User: An exposed leucine sits among charged side chains on a helix of the flagellar protein FliT from Halorhodospira. What does a nanobody need to fit this surface?

Target sequence: MAGGEGSGGGEERAAVAVTARRLRELSRQMRRCAEAGDWDGVMERNGLREKQARQLPEDPNHPGADLARQALAESLECDRAVRAWMEAERDRLGAASRDEHHQREARDAYSRYSD

Starting nanobody: ELQLVESGGGLVQAGGSLTVSCAASGFYFSLYTMGWSRQAPGKERELVAYISDSGTTNYEDTVKGRFTISRDNAKNTLYLQMNSLKPEDTAMYYCARNRSFLRGTWYWGQGTQVTVSG

The two are predicted to dock like this:
Amino acid sequence: MAGGEGSGGGEERAAVAVTARRLRELSRQMRRCAEAGDWDGVMERNGLREKQARQLPEDPNHPGADLARQALAESLECDRAVRAWMEAERDRLGAASRDEHHQREARDAYSRYSD
Amino acid sequence: ELQLVESGGGLVQAGGSLTVSCAASGFYFSLYTMGWSRQAPGKERELVAYISDSGTTNYEDTVKGRFTISRDNAKNTLYLQMNSLKPEDTAMYYCARNRSFLRGTWYWGQGTQVTVSG
Repeated sequence: MAGGEGSGGGEERAAVAVTARRLRELSRQMRRCAEAGDWDGVMERNGLREKQARQLPEDPNHPGADLARQALAESLECDRAVRAWMEAERDRLGAASRDEHHQREARDAYSRYSD
Repeated sequence: ELQLVESGGGLVQAGGSLTVSCAASGFYFSLYTMGWSRQAPGKERELVAYISDSGTTNYEDTVKGRFTISRDNAKNTLYLQMNSLKPEDTAMYYCARNRSFLRGTWYWGQGTQVTVSG
């Protein structure tokens, strides 16, 4: 059992797979929230995603390391996509409208989104 | 067991140059934005440069043109080449990994001291 044989490795890998699926679902939900302009929903899902991601192994020798790496890469790509969408929407609102309210909402959401 | 181990600090004369390095382990280095922060005595820590996973760089205005950040993903190593150093650059320099996701925070190493005498 110690040394990596037996069912212990399979259980560790299966747990990573469960976490990976949950991260993917949260990322999908985040994208839908962003497309709907629901920035509070984006931030809520991101918080949940952070909690799940903390459960992933970072050790490349872990039995589920390949699954963990893939899940993290997918989450980071979602992150980049949501940020790019937010920035494009902010620019579109600034270019197409003198409505201070819409520009303020986009800037405020972006500020909470980025540190 | 994420580890960021900085090295290469030291005492240098104003106008001189120095390269600091960061050896990274315990995480998938190539996926992350990496950066350098610094903290001078009595001041808040500030991010001075970062480099994305694709190699895109960003610099604070006070170091732009003098500092160059680079990464070697094959060696899991981050670098900061500092030229034209000023006494104001005296600080503890920390290797940083972006924590990721939308509300990024940074993990930092132990730091390496850079002292610029002038």

Model: Comparing each candidate with the running best shows what the predictions favor. Every verdict on binding, like every structure, is computed rather than measured. Numbering runs sequentially along each chain and follows no antibody scheme.

User: What does D53F do in the binder's CDR2?

Model: The starting design has no reliable pose, so D53 has no assignable contacts. Predicted binding is reduced. The candidate cannot be placed reliably either, which leaves the loss unexplained.

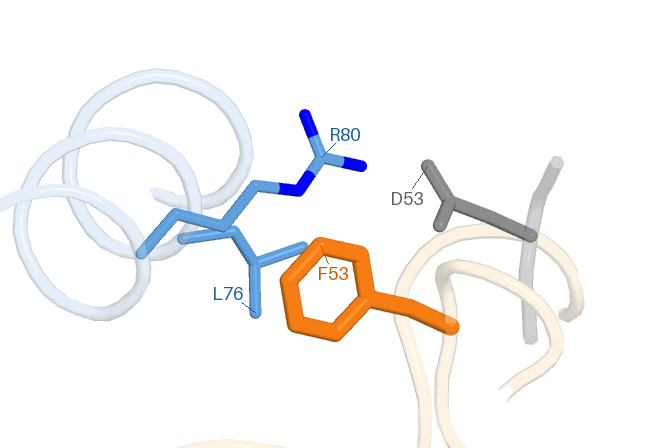
D53F near target L76 and R80, with the old side chain gray, the new one orange and target residues blue. Only one of the repeated predictions is pictured each time, with dashes for its possible hydrogen bonds; the text follows the consensus of the predictions, so the two can differ.

User: And L31E+F101Y, in CDR1 and CDR3?

Model: Neither old residue has known partners, and predicted binding is unchanged. With an added acid and hydroxyl the pose is still uncertain, so this says little about either position.

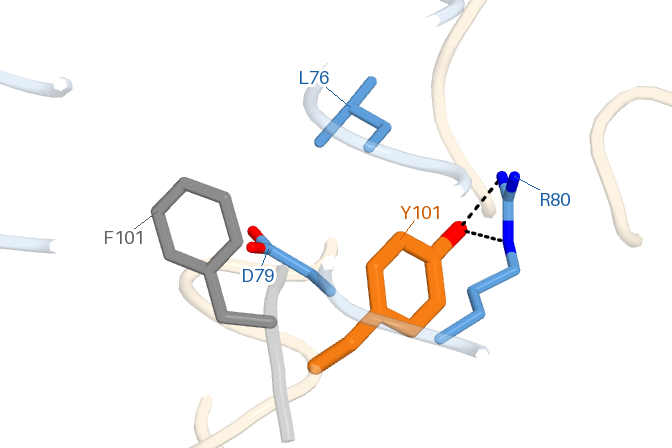
F101Y near target L76, D79 and R80, with the old binder laid onto the new pose.

User: How about L102R in CDR3?

Model: The contacts of L102 are also unknown. The replacement is expected to hurt. No dependable pose shows why arginine suits this position less well, and the start remains the running best.

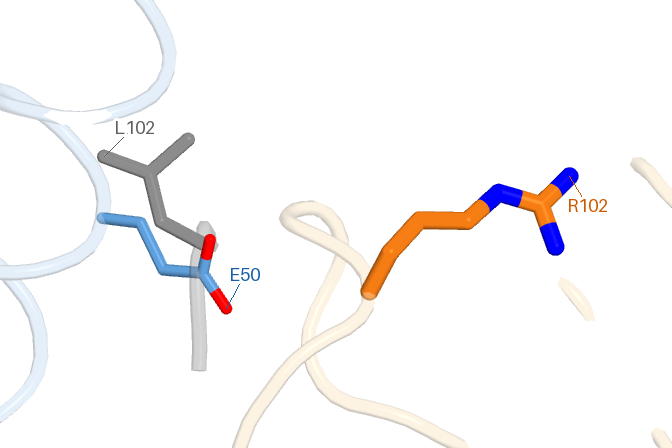
L102R near target E50, with the old binder laid onto the new pose.

User: What happens with Y28F in CDR1?

Model: Y28 has no contacts that can be trusted. Predicted binding is improved, and this becomes the running best. The binder now has a defined pose, with F28 nestled among target P60, A65, A68, R69 and L72. These offer mostly nonpolar surface, counting the arginine's carbon stem, so the pocket probably prefers a plain ring to one whose hydroxyl must shed water to enter.

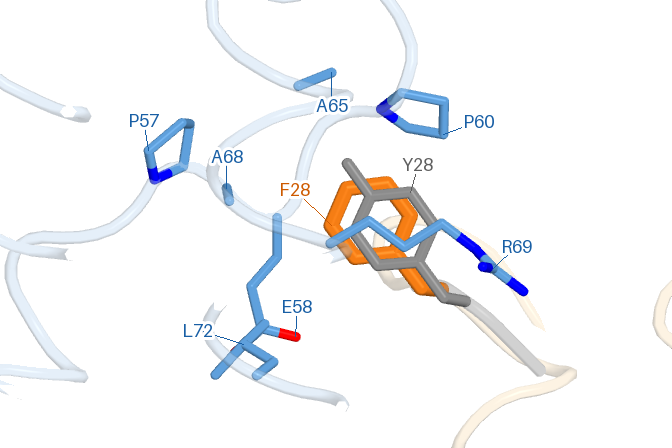
Y28F among target P60, A65, A68, R69 and L72.

User: What about F101W in CDR3?

Model: F101 lies against target D79 and R83. Tryptophan leaves predicted binding about the same. The pose shifts and the larger ring rests only on target D79, so its extra surface seems to add nothing. F101 stays.

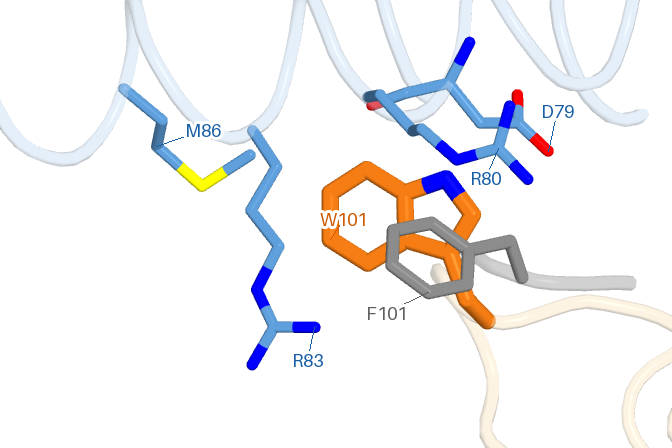
F101W near target D79, R80, R83 and M86.

User: How does L31F+L102W fare?

Model: L31 touches target R69 and A73, while L102 touches target N46 and D79. The pair is predicted to impair binding severely. No reliable pose remains. One or both rings may be too bulky for the space a leucine fills, but their effects cannot be separated.

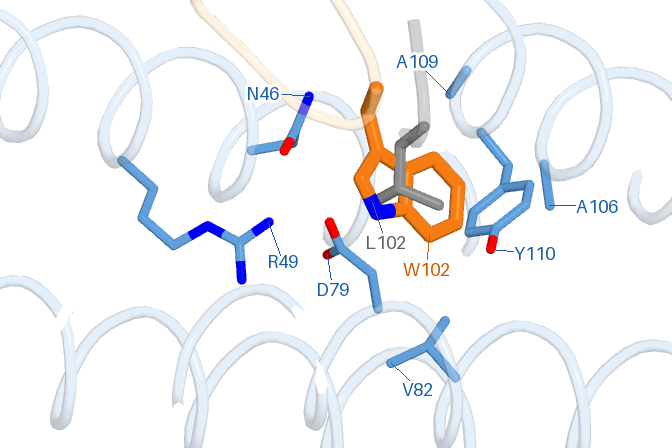
L102W near target N46, R49, D79 and V82.

User: And F28I+N98I?

Model: F28 fills the pocket around target A68, R69 and L72, and N98 in CDR3 has no lasting contact. Predicted binding is greatly reduced, and the pose becomes uncertain. A shorter, branched isoleucine may fill the pocket poorly, though N98I could also contribute.

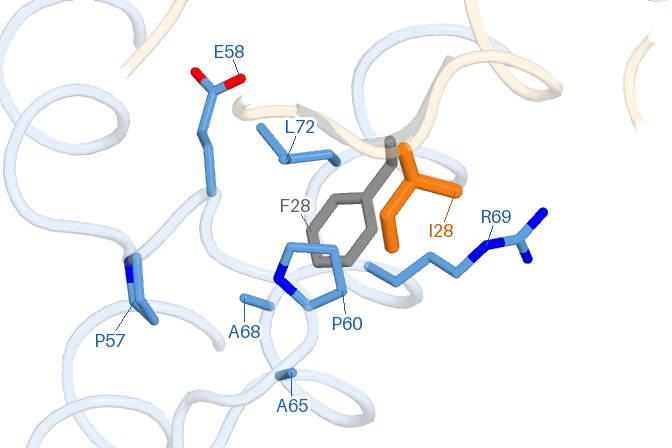
F28I among target P60, A65, A68, R69 and L72, with the candidate laid onto the earlier pose.

User: What does N98E+S100N do in CDR3?

Model: N98 has no steady partner, and S100 hydrogen-bonds to target E50. The pair is expected to enhance affinity and joins Y28F in the running best. E98 forms a salt bridge with target R80, while N100 only grazes target L72, L76 and D79. In the shifted pose, binder F101 trades its packing against target D79 for R49 and E50, and gains a backbone hydrogen bond to target N46. The new charge pair is a plausible cause, but neither replacement is tested alone.

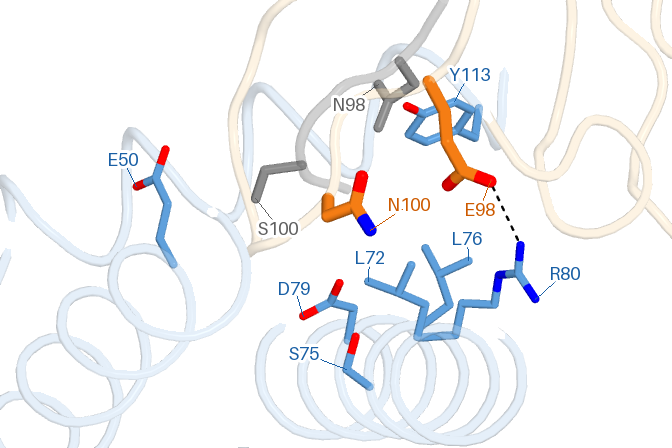
N98E+S100N near target E50, L72, L76, D79 and R80.

User: What about G26F in CDR1?

Model: G26 just brushes target E58. Predicted binding is unchanged, so glycine stays. F26 finds no steady partner. As the pose shifts, binder F27 meets target P60 and binder E98 meets target L76, without evident benefit.

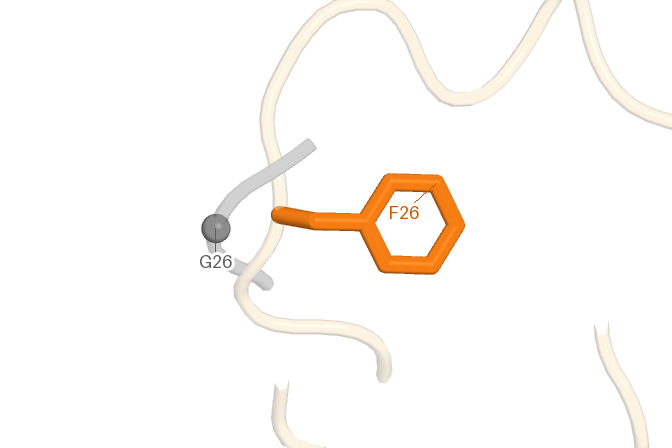
G26F with the old binder laid onto the new pose and no target residue close enough to draw.

User: How does L31Q compare?

Model: L31 rests against target R69, L72 and A73, and its backbone hydrogen-bonds to target R80. Glutamine is expected to reduce affinity sharply. The binder can no longer be placed with confidence. Since the two side chains are similar in size, the likely trouble is a polar amide on a nonpolar patch.

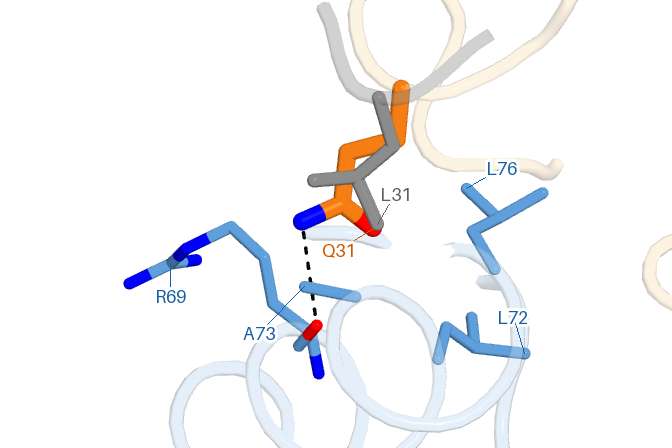
L31Q near target R69, L72, A73 and L76.

User: And F28Q+L102K?

Model: F28 contacts target E58, A65, A68, R69 and L72, and L102 contacts target N46, D79 and R83. Predicted binding is much reduced, with no trustworthy pose left. Both replacements put polar groups where nonpolar side chains pack, so either or both could be responsible.

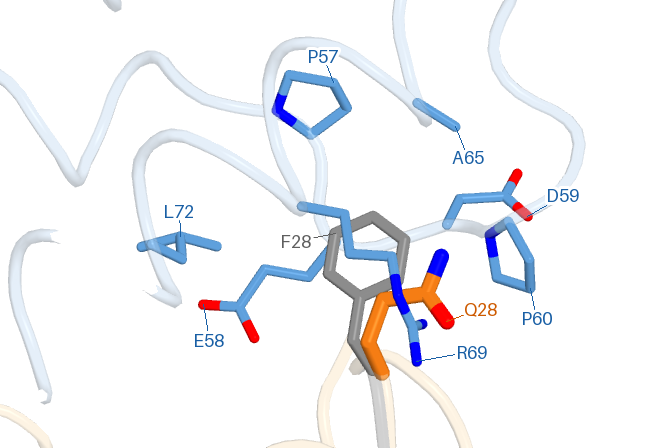
F28Q among target E58, P60, A65, R69 and L72, with the candidate laid onto the earlier pose.

User: What happens with F101H?

Model: The F101 ring lies on target R49, E50 and A53, and its backbone hydrogen-bonds to target N46 and D79. Histidine is expected to neither help nor hurt, and is not kept. In a shifted pose, H101 sits against target L76, D79 and R80 and hydrogen-bonds to R80, which loses its salt bridge with binder E98. Target E50 gains a salt bridge from binder R99 and a hydrogen bond from binder N100, while binder L102 reaches target V82. Gains and losses appear to cancel.

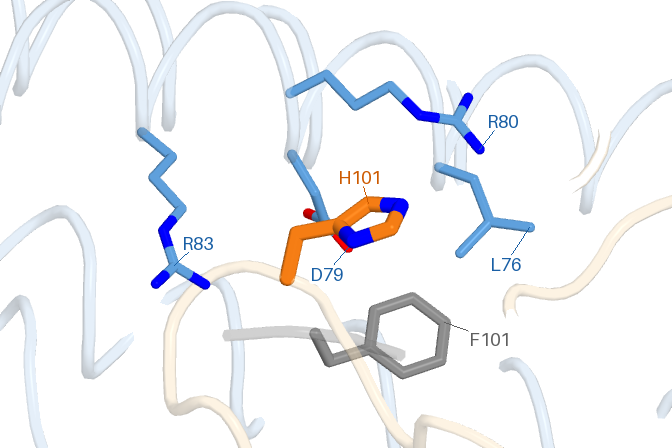
F101H near target L76, D79, R80 and R83, with the old binder laid onto the new pose.

User: How about L102Y+G104R in CDR3?

Model: L102 touches target N46, D79 and R83, while G104 skims target E105, D108, A109 and R112. This candidate is predicted to impair binding. The pose moves, with Y102 against target M86 and its backbone hydrogen-bonded to target R83. Binder F101 leaves target R49 and E50 for M43 and N46, and its backbone bond to N46 gives way to one with R83. Binder R104 ends up near target R83, so repulsion between positive charges may contribute, as may the bulkier tyrosine.

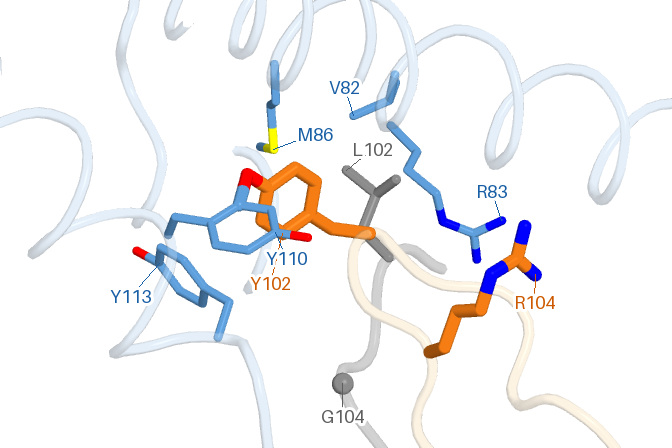
L102Y+G104R near target V82, R83 and M86, with the old binder laid onto the new pose.

User: What does F28Y+F101W do?

Model: F28 occupies its pocket by target R69 and L72, and F101 covers target R49, E50 and A53. Predicted binding is reduced. Y28 still touches target R69 and L72 and hydrogen-bonds to the backbone of target P57 and A65. W101 lies on target D79, V82, R83 and M86, bonding to the D79 backbone. The shifted pose separates binder E98 from target R80 and binder L102 from target D79, while binder R99 pairs with target E50 but nears the like-charged R54. The earlier single replacements point toward the tyrosine as the cause, although they come from different backgrounds.

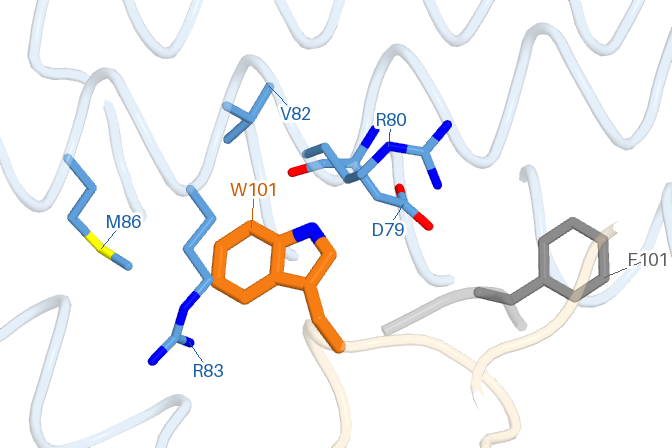
F101W near target D79, V82, R83 and M86, with the old binder laid onto the new pose.

User: And E98Q+N100L?

Model: E98 pairs with target R80, and N100 lightly touches target L72, L76 and D79. Together the replacements are expected to hurt. Q98 has no steady contact, while L100 settles against target L76. Losing the salt bridge is a likely reason, but the leucine may share the blame.

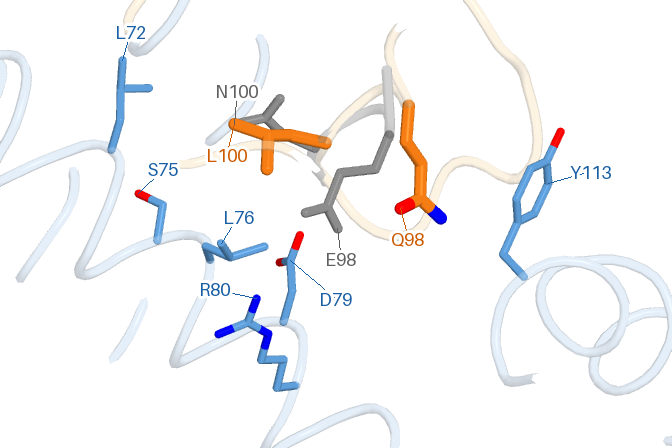
E98Q+N100L near target L72, L76, D79 and R80.

User: What about N58R in CDR2?

Model: Binder N58 only just reaches target S114 and D115. Predicted binding holds level, and asparagine stays. The arginine makes no lasting contact despite the acid nearby, perhaps because the end of the target chain is mobile.

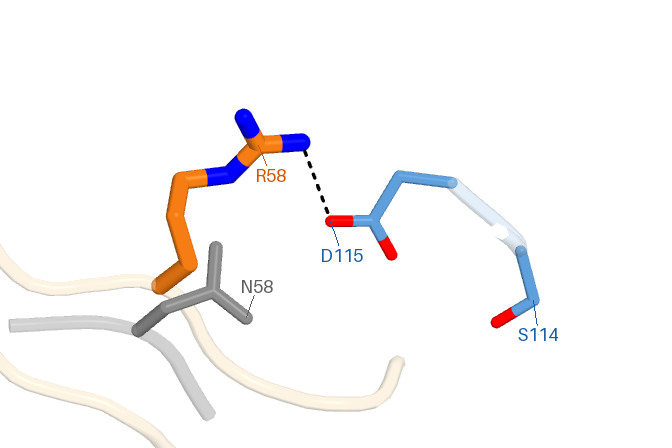
N58R near target S114 and D115.

User: How does N100P fare?

Model: N100 makes only glancing contact with target L72, L76 and D79. Proline is predicted to improve binding and enters the running best. P100 merely brushes target L76 and D79, so contacts do not explain the gain. Proline restricts the backbone and may hold CDR3 in a shape that suits the site.

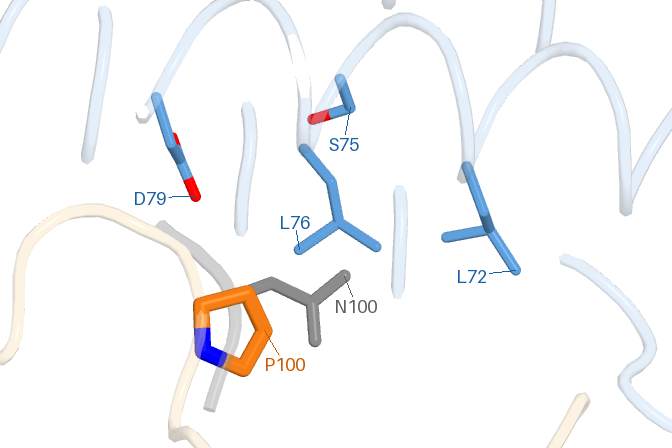
N100P near target L72, S75, L76 and D79.

User: What happens with R103M in CDR3?

Model: R103 forms a salt bridge with target E50. Predicted binding is unchanged, so arginine stays. M103 grazes target R83, while binder D53 gains a salt bridge with target R80 and binder L102 meets target V82. Either these compensate or the original bridge is worth little.

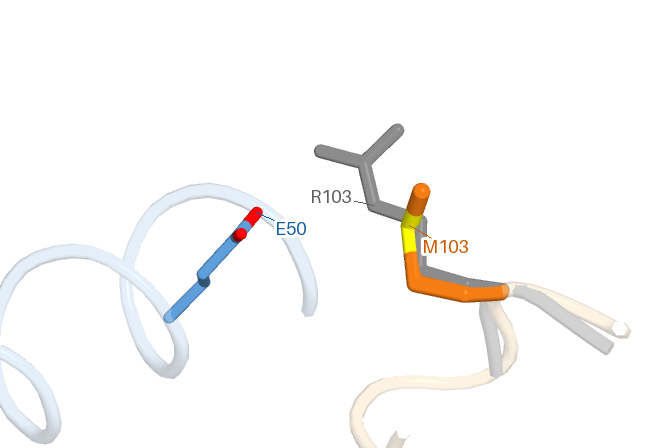
R103M near target E50.

User: And F28D?

Model: F28 sits against target E58, A68, R69 and L72, with a backbone hydrogen bond to E58. Aspartate is expected to reduce affinity greatly. D28 contacts only target R69, with which it forms a salt bridge. The pose shifts, and target R80 pairs with binder D53 in place of E98. A charge pair apparently cannot make up for the ring's broad nonpolar contact.

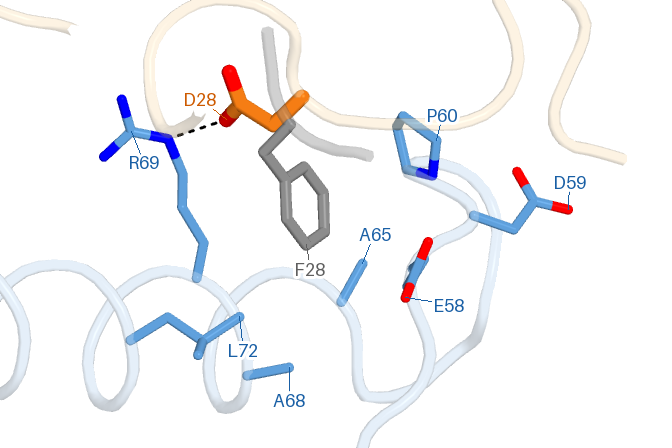
F28D among target E58, P60, A65, A68, R69 and L72.

User: Which design comes out best overall?

Model: It is the one carrying Y28F+N98E+S100P relative to the start, with position 100 passing through asparagine on the way. Its predicted binding is greatly improved over the start, and its interface is modelled with confidence.

Final sequence: ELQLVESGGGLVQAGGSLTVSCAASGFFFSLYTMGWSRQAPGKERELVAYISDSGTTNYEDTVKGRFTISRDNAKNTLYLQMNSLKPEDTAMYYCARERPFLRGTWYWGQGTQVTVSG

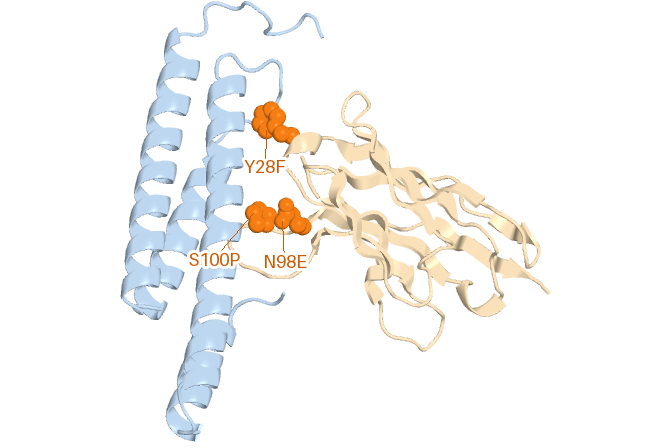
The whole final complex, with the target pale blue, the binder pale orange and the side chains that differ from the start as orange spheres.

User: So what does this target want from a binder?

Model: In CDR1, the predictions favor nonpolar side chains that fit the surface around the target's exposed leucine, L72. Binder position 28 does best with phenylalanine, ahead of tyrosine and far ahead of aspartate. Position 31 favors leucine against target R69, L72 and A73, where glutamine is very costly. Alongside them, binder S30 hydrogen-bonds to target R69 and binder Y32 covers target L76, though neither is varied.

In CDR3, they favor glutamate at 98, facing target R80, together with proline at 100. Binder F101 lies on target R49, E50 and A53, but histidine or tryptophan does about as well in a shifted pose. Leucine is preferred at 102, against target N46 and D79: every candidate with a positive or aromatic side chain there has reduced predicted binding, although only arginine is tested alone. The salt bridge from binder R103 to target E50 appears replaceable.

The predictions argue against polar side chains at binder positions 28 and 31, against enlarging both leucines together, and, more tentatively, against a positive charge near target R83. Larger side chains at the fringe, at binder positions 26 and 58, bring no predicted gain.